The surface this antibody Fv covers on its target, a YbjN domain-containing protein from Oxalobacteraceae, is a patch of strands bordered by loops rich in acidic residues. The structures and binding effects described here are all estimates from computer modelling, not measurements.

Target sequence: MDANLFTQSETNGLQMRDVSLFDDGSGGSCTLHVQTSPFQAQVVFFFDDPSLSAFVEQLKGLENTLEGQARLGNTYEDPYIRFVGNGMGHVIVDGVLQVSGDHMQRLEFEFRTDQTALGPFIQGLLEVAESNKL

Starting design: VH: QVQLQQSGPELVRPGASVKMSCKASGYNITKSKMHWVKQRPGQALEWIGMIIPRDGMITLNQKFRGKATLNVDKSSNTAYMQLSSLTSEDSAVYYCARLGSYSAYWGQGTTLTVSS VL: DIQMTQSPASLSASVGETVTITCRASENLKKGITWYQQKQGKSPQLLVYNTDNLAEGVPSRFSGSGSGTQFSLKINSLQPEDFGGYFCQHEYRRSLTFGGGTKLEVK

Predicted structure:
Amino acid sequence: MDANLFTQSETNGLQMRDVSLFDDGSGGSCTLHVQTSPFQAQVVFFFDDPSLSAFVEQLKGLENTLEGQARLGNTYEDPYIRFVGNGMGHVIVDGVLQVSGDHMQRLEFEFRTDQTALGPFIQGLLEVAESNKL
Amino acid sequence: QVQLQQSGPELVRPGASVKMSCKASGYNITKSKMHWVKQRPGQALEWIGMIIPRDGMITLNQKFRGKATLNVDKSSNTAYMQLSSLTSEDSAVYYCARLGSYSAYWGQGTTLTVSS
Amino acid sequence: DIQMTQSPASLSASVGETVTITCRASENLKKGITWYQQKQGKSPQLLVYNTDNLAEGVPSRFSGSGSGTQFSLKINSLQPEDFGGYFCQHEYRRSLTFGGGTKLEVK
């Protein structure tokens, strides 16, 4: 199950692919794909803060009011993704992707979209939440 | 019911390697994280690392980098840990654990004795 | 990294007494802590999760509390089966940190 944020520019976007929640409430994981020209990244993304449902509620609030933010990430650390409204119909998507190992890799990104991209993304996340209850 | 069944005790010489297993039953290991923990006699628990079996992501305690290797076999629902270059300091009981937000399931432990 | 300092390291008490074991964090925590009981030669058993929630099957004489940097496990009216080891645990950046443990022994 996927959740996709497509922008009109086609040079920017964010996809959460193969989203799965752990059965013990300890979070979830997905393959996160971010396009932010001229860069793109694909990483395994673990998330435990907040719950996926709380993140969706933050996104719904942002979609309705055009203000506030929604963040999904990890307690105490990067990586994360974040959606920030400016009250004027624009949404800034930003985040930090990070892979640790012998050598650390880190991508800090930001791009603009608008509230019309949020609906399909929210719907994708709701479908993930429903499928994991089954 | 969730259970973690660990492999039996090991007696090995310094410099050798050992591979121990943790077989999960009552759930699919791809639906959780798996932790490994060391406990020397009379001492506190020490976290070794964690694997997310679904995608193979591993986080290790820096102290165990180069010492411990974590793996999973999804088809047998089993997690593995290999310890290399064994010394007497590695003599301990080793646990696997599934630690959720509201539950905790520990294996029975594998005793490793490193003796010259 | 966050350090967890557990005290006391050992504690002698009689059946029927009330005891308190503490864990102090080196900085304010953003997640709750977990308490375990560990009998000699056995694996840990969950007592309390997320600071103050009793695990299923744990007697109500156990309670957890705390916030910020100070956390406690309280055992009211000790029973013979309560003697053994106790540990706190915290999750930091996908790693686990354990307290040093408390041996609760019969006086």

Numbering runs sequentially along each chain rather than by an antibody scheme. Binder residues are marked VH or VL, and unmarked residues are the target's. At the start, VH CDR-H2 lies over F22, V44 and F46, CDR-H1 and CDR-H3 meet the loop carrying D23 and D24, and VL surrounds Y76. Each round is compared with the baseline, the best design so far.

Problem: In round 1, do VH G100M and VL K30S make this binder stickier to the target?

Solution: No, it is predicted to be far less sticky, so the baseline stays. VL K30, in CDR-L1, rests against T75 and Y76, while VH G100, in CDR-H3, only grazes D24 and S26. Serine may be too short to replace the lysine, or methionine may crowd the loop. The mutant yields no reliable bound structure in which to check either idea.

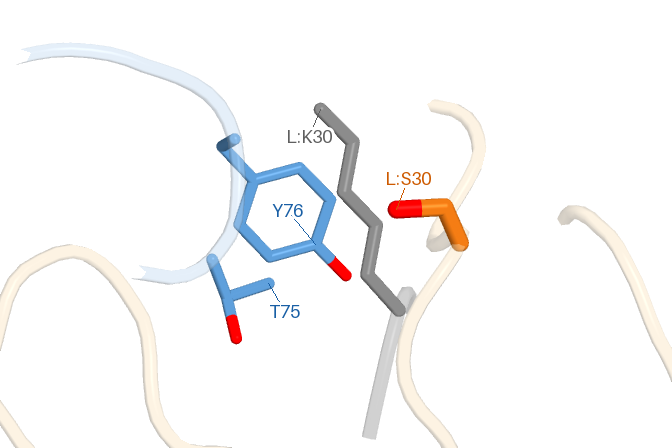
VL K30S beside target T75 and Y76, with the old side chain gray, the new one orange and target residues blue. Each close-up shows one of several predicted models, with close polar atoms joined by dashes; some don't hold up in repeat predictions, and the text doesn't count them.

Problem: If round 2 makes VH Y102D and VL K31N, would binding suffer?

Solution: No, it is expected to hold about steady, and the baseline is unchanged. VH Y102 lies against D24 and hydrogen-bonds to the D23 backbone, whereas aspartate finds no lasting contact. VL K31N exchanges a salt bridge with D48 and packing on T75 for a hydrogen bond to Y76. That bond, with new packing of VH R98 on D24, may offset the losses.

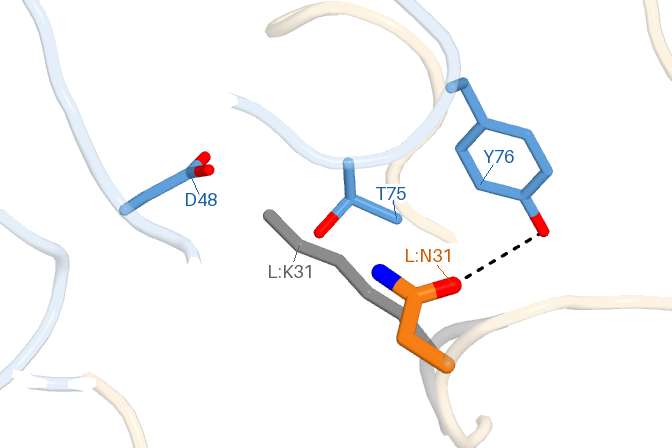
VL K31N with target D48, T75 and Y76.

Problem: What's the binding verdict on round 3, VH G100S with VH Y102H?

Solution: Unfavorable: predicted binding is weaker, and the pair is dropped. Both new side chains touch D24, and the histidine hydrogen-bonds to its backbone instead of that of D23. However, VH R98 loses its salt bridge with D24, and VH S101 its hydrogen bonds to the D24 and G25 backbones. The new contacts seem a poor exchange for that network.

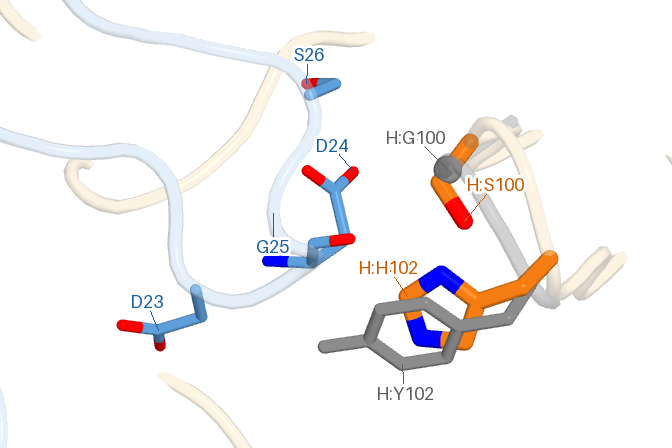
VH Y102H and VH G100S near target D23, D24, G25 and S26.

Problem: How do VH S32D and VL K31I affect the bound state in round 4?

Solution: The modelled bound state is greatly destabilised, so neither is kept. VH S32, in CDR-H1, sits just within reach of F22 and D24, where added negative charge could be repelled. Isoleucine at VL 31 can form neither lysine's salt bridge with D48 nor asparagine's hydrogen bond to Y76. Both explanations are guesses, since no dependable pose emerges.

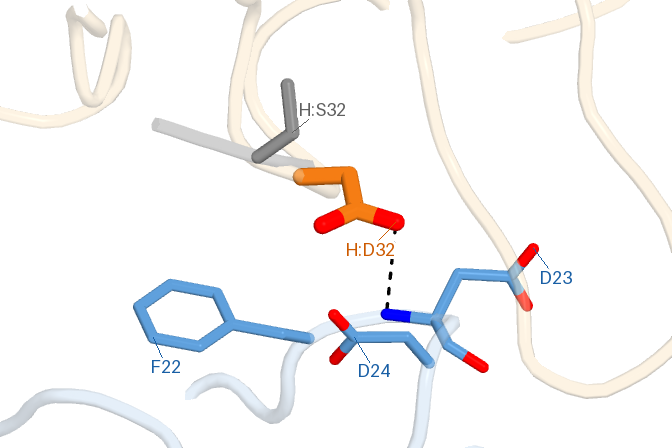
VH S32D near target F22, D23 and D24.

Problem: How would you rate round 5, VH D55I with VL R94K?

Solution: Beneficial, most likely: predicted binding improves, and this becomes the baseline. VH D55, in CDR-H2, hydrogen-bonds to S29 and touches V44, while isoleucine packs against both. Lysine at VL 94, in CDR-L3, preserves arginine's contacts with F46, N74 and E77. Removing a negative charge beside hydrophobic V44 plausibly helps, though the two mutations are not tested separately.

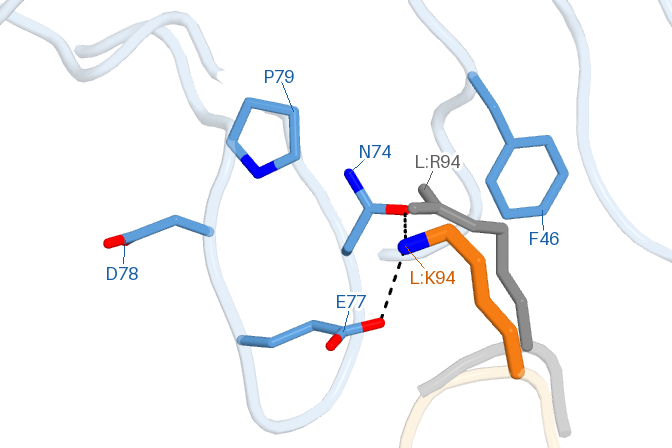
VL R94K with target F46, N74 and E77.

Problem: Do VH M57Y and VH G100S make the binder stickier in round 6?

Solution: No, the model has it less sticky, and the baseline stands. Tyrosine lies on F46 as methionine does, and serine reaches D24. Despite gains elsewhere, including a salt bridge from VH R98 to D23, VH I55 comes away from S29 and V44, and VH K33 from F46. The rigid ring may pry CDR-H2 off the strands, but VH G100S also features in round 3's setback.

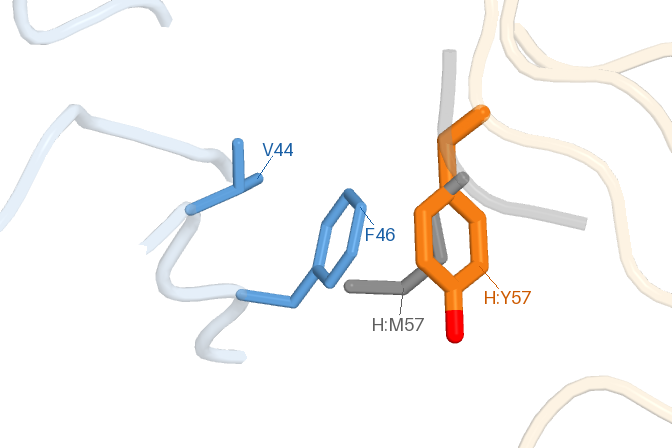
VH M57Y beside target V44 and F46.

Problem: With VH R54K and VH I55H in round 7, would binding suffer?

Solution: No, predicted binding actually improves, and both join the baseline. At VH 54, arginine's hydrogen bonds to S29 and the D18 backbone give way to a lysine salt bridge with D18. Histidine at VH 55 keeps isoleucine's packing, extends it to C30, and hydrogen-bonds to D18 and S29. A ring that both packs and hydrogen-bonds seems well suited to this partly polar site, although the new salt bridge may share the credit.

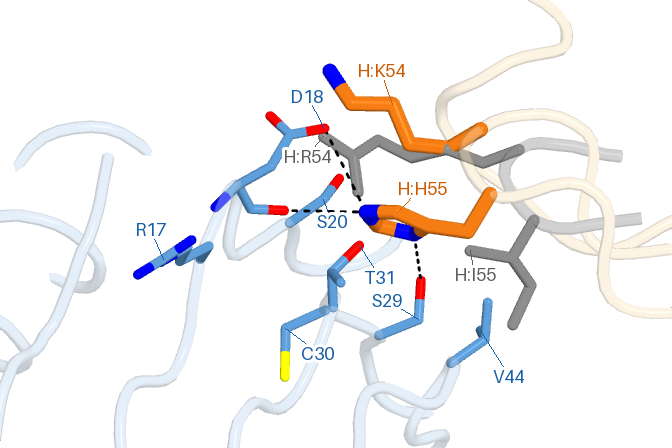
VH I55H and VH R54K among target D18, S20, S29, C30 and V44.

Problem: What's the verdict on VH L99I with VL K94R in round 8?

Solution: Indifferent: computed binding shows no real change, so the baseline remains. Leucine and isoleucine at VH 99 alike only brush D24 and S26. Arginine at VL 94 stays on F46 but swaps the E77 salt bridge for a hydrogen bond to N74, apparently an even trade.

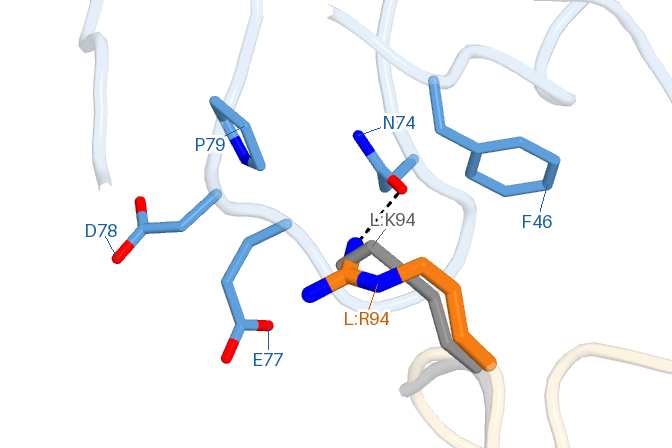
VL K94R with target F46, N74 and E77.

Problem: What do VH K31I and VL K30Y do to the bound state in round 9?

Solution: They are predicted to destabilise it severely, and are discarded. Isoleucine at VH 31 keeps the backbone hydrogen bond and packing with D23. Tyrosine at VL 30 keeps the same kinds of contact with Y76 but loses T75. So small a change hardly explains the drop. Removing two positive charges facing an acidic surface may be the cause.

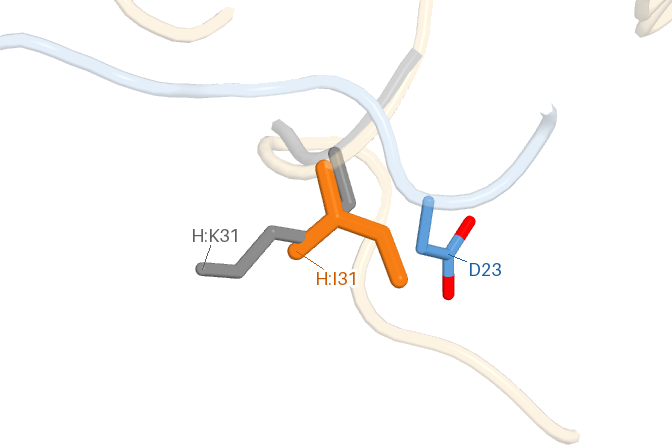
VH K31I against target D23.

Problem: How does round 10, VH K33W with VL K30M, rate?

Solution: Very harmful to predicted binding, so the baseline holds. VH K33, in CDR-H1, packs on F22, and tryptophan spreads onto D24 as well. VH R98 switches its salt bridge from D24 to D23, VH S101 loses its backbone bond to D24, and VH H55 loses a bond to D18, which suggests that the bulky ring displaces its neighbours. Methionine at VL 30 retains Y76 but gives up T75 and the charge.

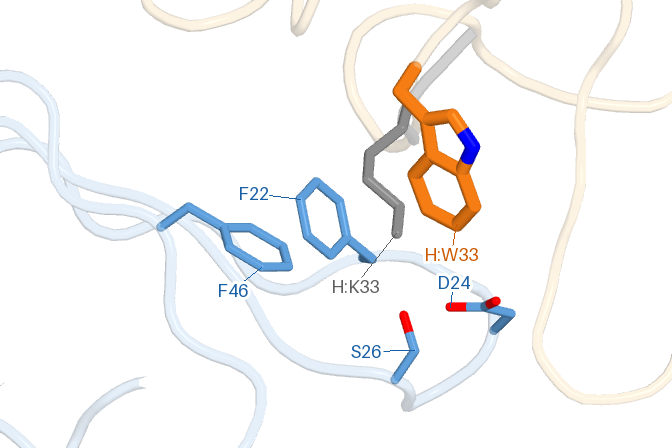
VH K33W with target F22, D24, S26 and F46.

Problem: Does round 11, VH K54I with VL K30W, give a stickier binder?

Solution: No, a much less sticky one by prediction, and it is set aside. Isoleucine at VH 54 forfeits the D18 salt bridge and scarcely reaches S20, while VH H55 also loses a bond to D18. Tryptophan at VL 30 holds Y76 but not T75. Again two lysines are removed, and the lost charge may be what costs.

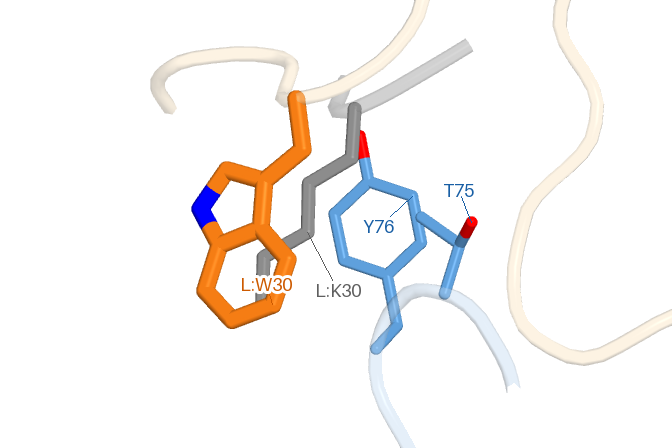
VL K30W beside target T75 and Y76.

Problem: If round 12 makes VH H55I and VH L99H, would binding suffer?

Solution: No, modelled binding stays about level, and the baseline is retained. Isoleucine at VH 55 still packs on S29 and V44 but loses C30 and histidine's hydrogen bonds. Histidine at VH 99 remains as peripheral as leucine. Fresh contacts, including VH K33 on F46 and VH R98 on D24, may compensate. This cautions against crediting round 7 to histidine alone.

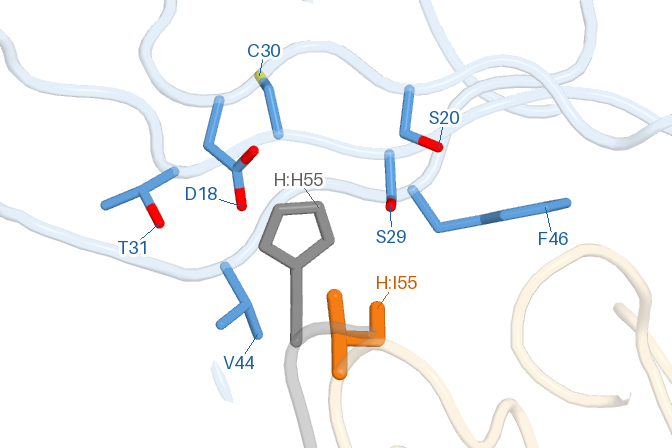
VH H55I among target D18, S29, C30 and V44.

Problem: What's the verdict on round 13, VH K33W with VL L29V?

Solution: Strongly unfavorable: predicted binding is much weaker, so the baseline stays. VL 29 hardly contacts Y76 as either leucine or valine. Tryptophan again extends from F22 to D24, and the VH R98 bridge to D24 and a VH H55 bond to D18 again vanish, now along with the VL K94 bridge to E77. The repeated pattern makes tryptophan the likelier cause.

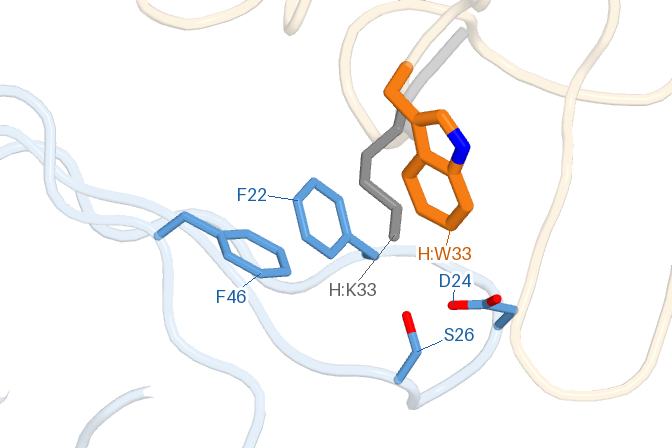
VH K33W near target F22, D24, S26 and F46.

Problem: How do VH G100D and VL Y92I affect the bound state in round 14?

Solution: Its computed stability is essentially unaltered, and the baseline remains. Isoleucine at VL 92 packs on Y76 as tyrosine does. Aspartate at VH 100 presses against the like-charged D24, and the VH R98 salt bridge is lost. VH S101 replaces its old hydrogen bonds with new ones to D24, and VH R65 reaches G101, which may balance the repulsion. Evidently glycine is not the only residue this position can hold.

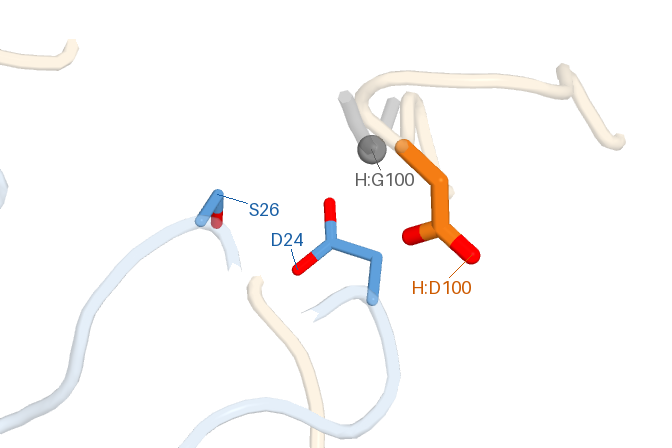
VH G100D near target D24 and S26.

Problem: How would you rate VH K54R with VL K94N in round 15?

Solution: Most likely beneficial: predicted binding strengthens, making this the baseline. Arginine at VH 54 keeps lysine's D18 salt bridge and S20 packing. Asparagine at VL 94 stays on F46 but loses the E77 bridge, and VL R93 lifts off Y76 and E77. Meanwhile, framework residue VH R65 settles on G101 and VH R98 packs on D24. The Fv may sit slightly differently, but the contacts do not clearly explain the gain.

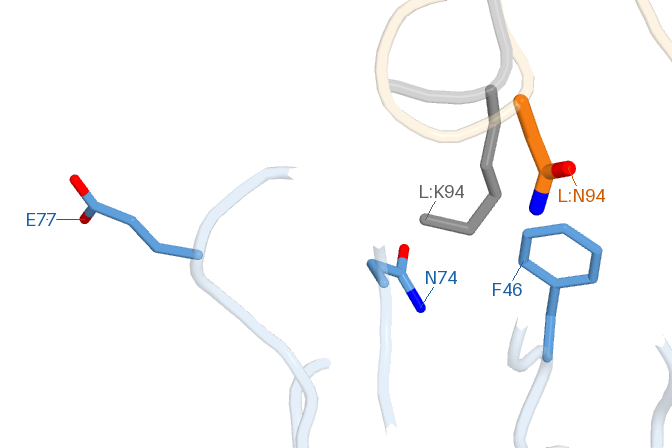
VL K94N with target F46, N74 and E77.

The round 15 design is the best overall and is predicted to bind far better than the start, with a confidently modelled interface. Its net mutations are VH D55H and VL R94N.

Final design: VH: QVQLQQSGPELVRPGASVKMSCKASGYNITKSKMHWVKQRPGQALEWIGMIIPRHGMITLNQKFRGKATLNVDKSSNTAYMQLSSLTSEDSAVYYCARLGSYSAYWGQGTTLTVSS VL: DIQMTQSPASLSASVGETVTITCRASENLKKGITWYQQKQGKSPQLLVYNTDNLAEGVPSRFSGSGSGTQFSLKINSLQPEDFGGYFCQHEYRNSLTFGGGTKLEVK

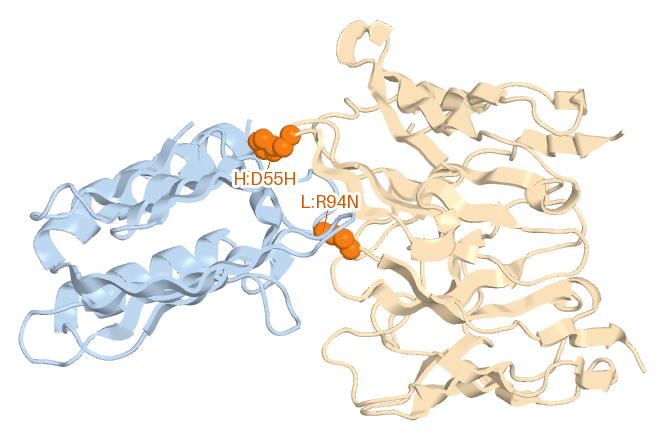
The whole final complex, with the target pale blue, the binder pale orange and side chains that differ from the start as orange spheres.

The predictions favor a binder that covers the target's hydrophobic centre and meets its acidic rim with positive charge. Over F22, V44 and F46, they favor the moderate bulk of VH K33, VH I52 and VH M57. Near D18 and S29, they favor arginine or lysine at VH 54, and histidine or isoleucine rather than aspartate at VH 55. The D23 to G25 loop is held by VH K31, a salt bridge from VH R98 and backbone hydrogen bonds from VH S101. Around Y76, they favor keeping VL K30, supported by VL H90 and a hydrophobic side chain at VL 92. VL 94 touches F46 in every variant and appears not to need a charge.

The predictions argue against tryptophan at VH 33, any of the tested replacements for VL K30, and hydrophobic substitutes for the other lysines at the interface. Acid at VH 32, tyrosine at VH 57, and serine or methionine at VH 100 are also suspect. Because every mutation comes paired with another, each of these preferences is an inference.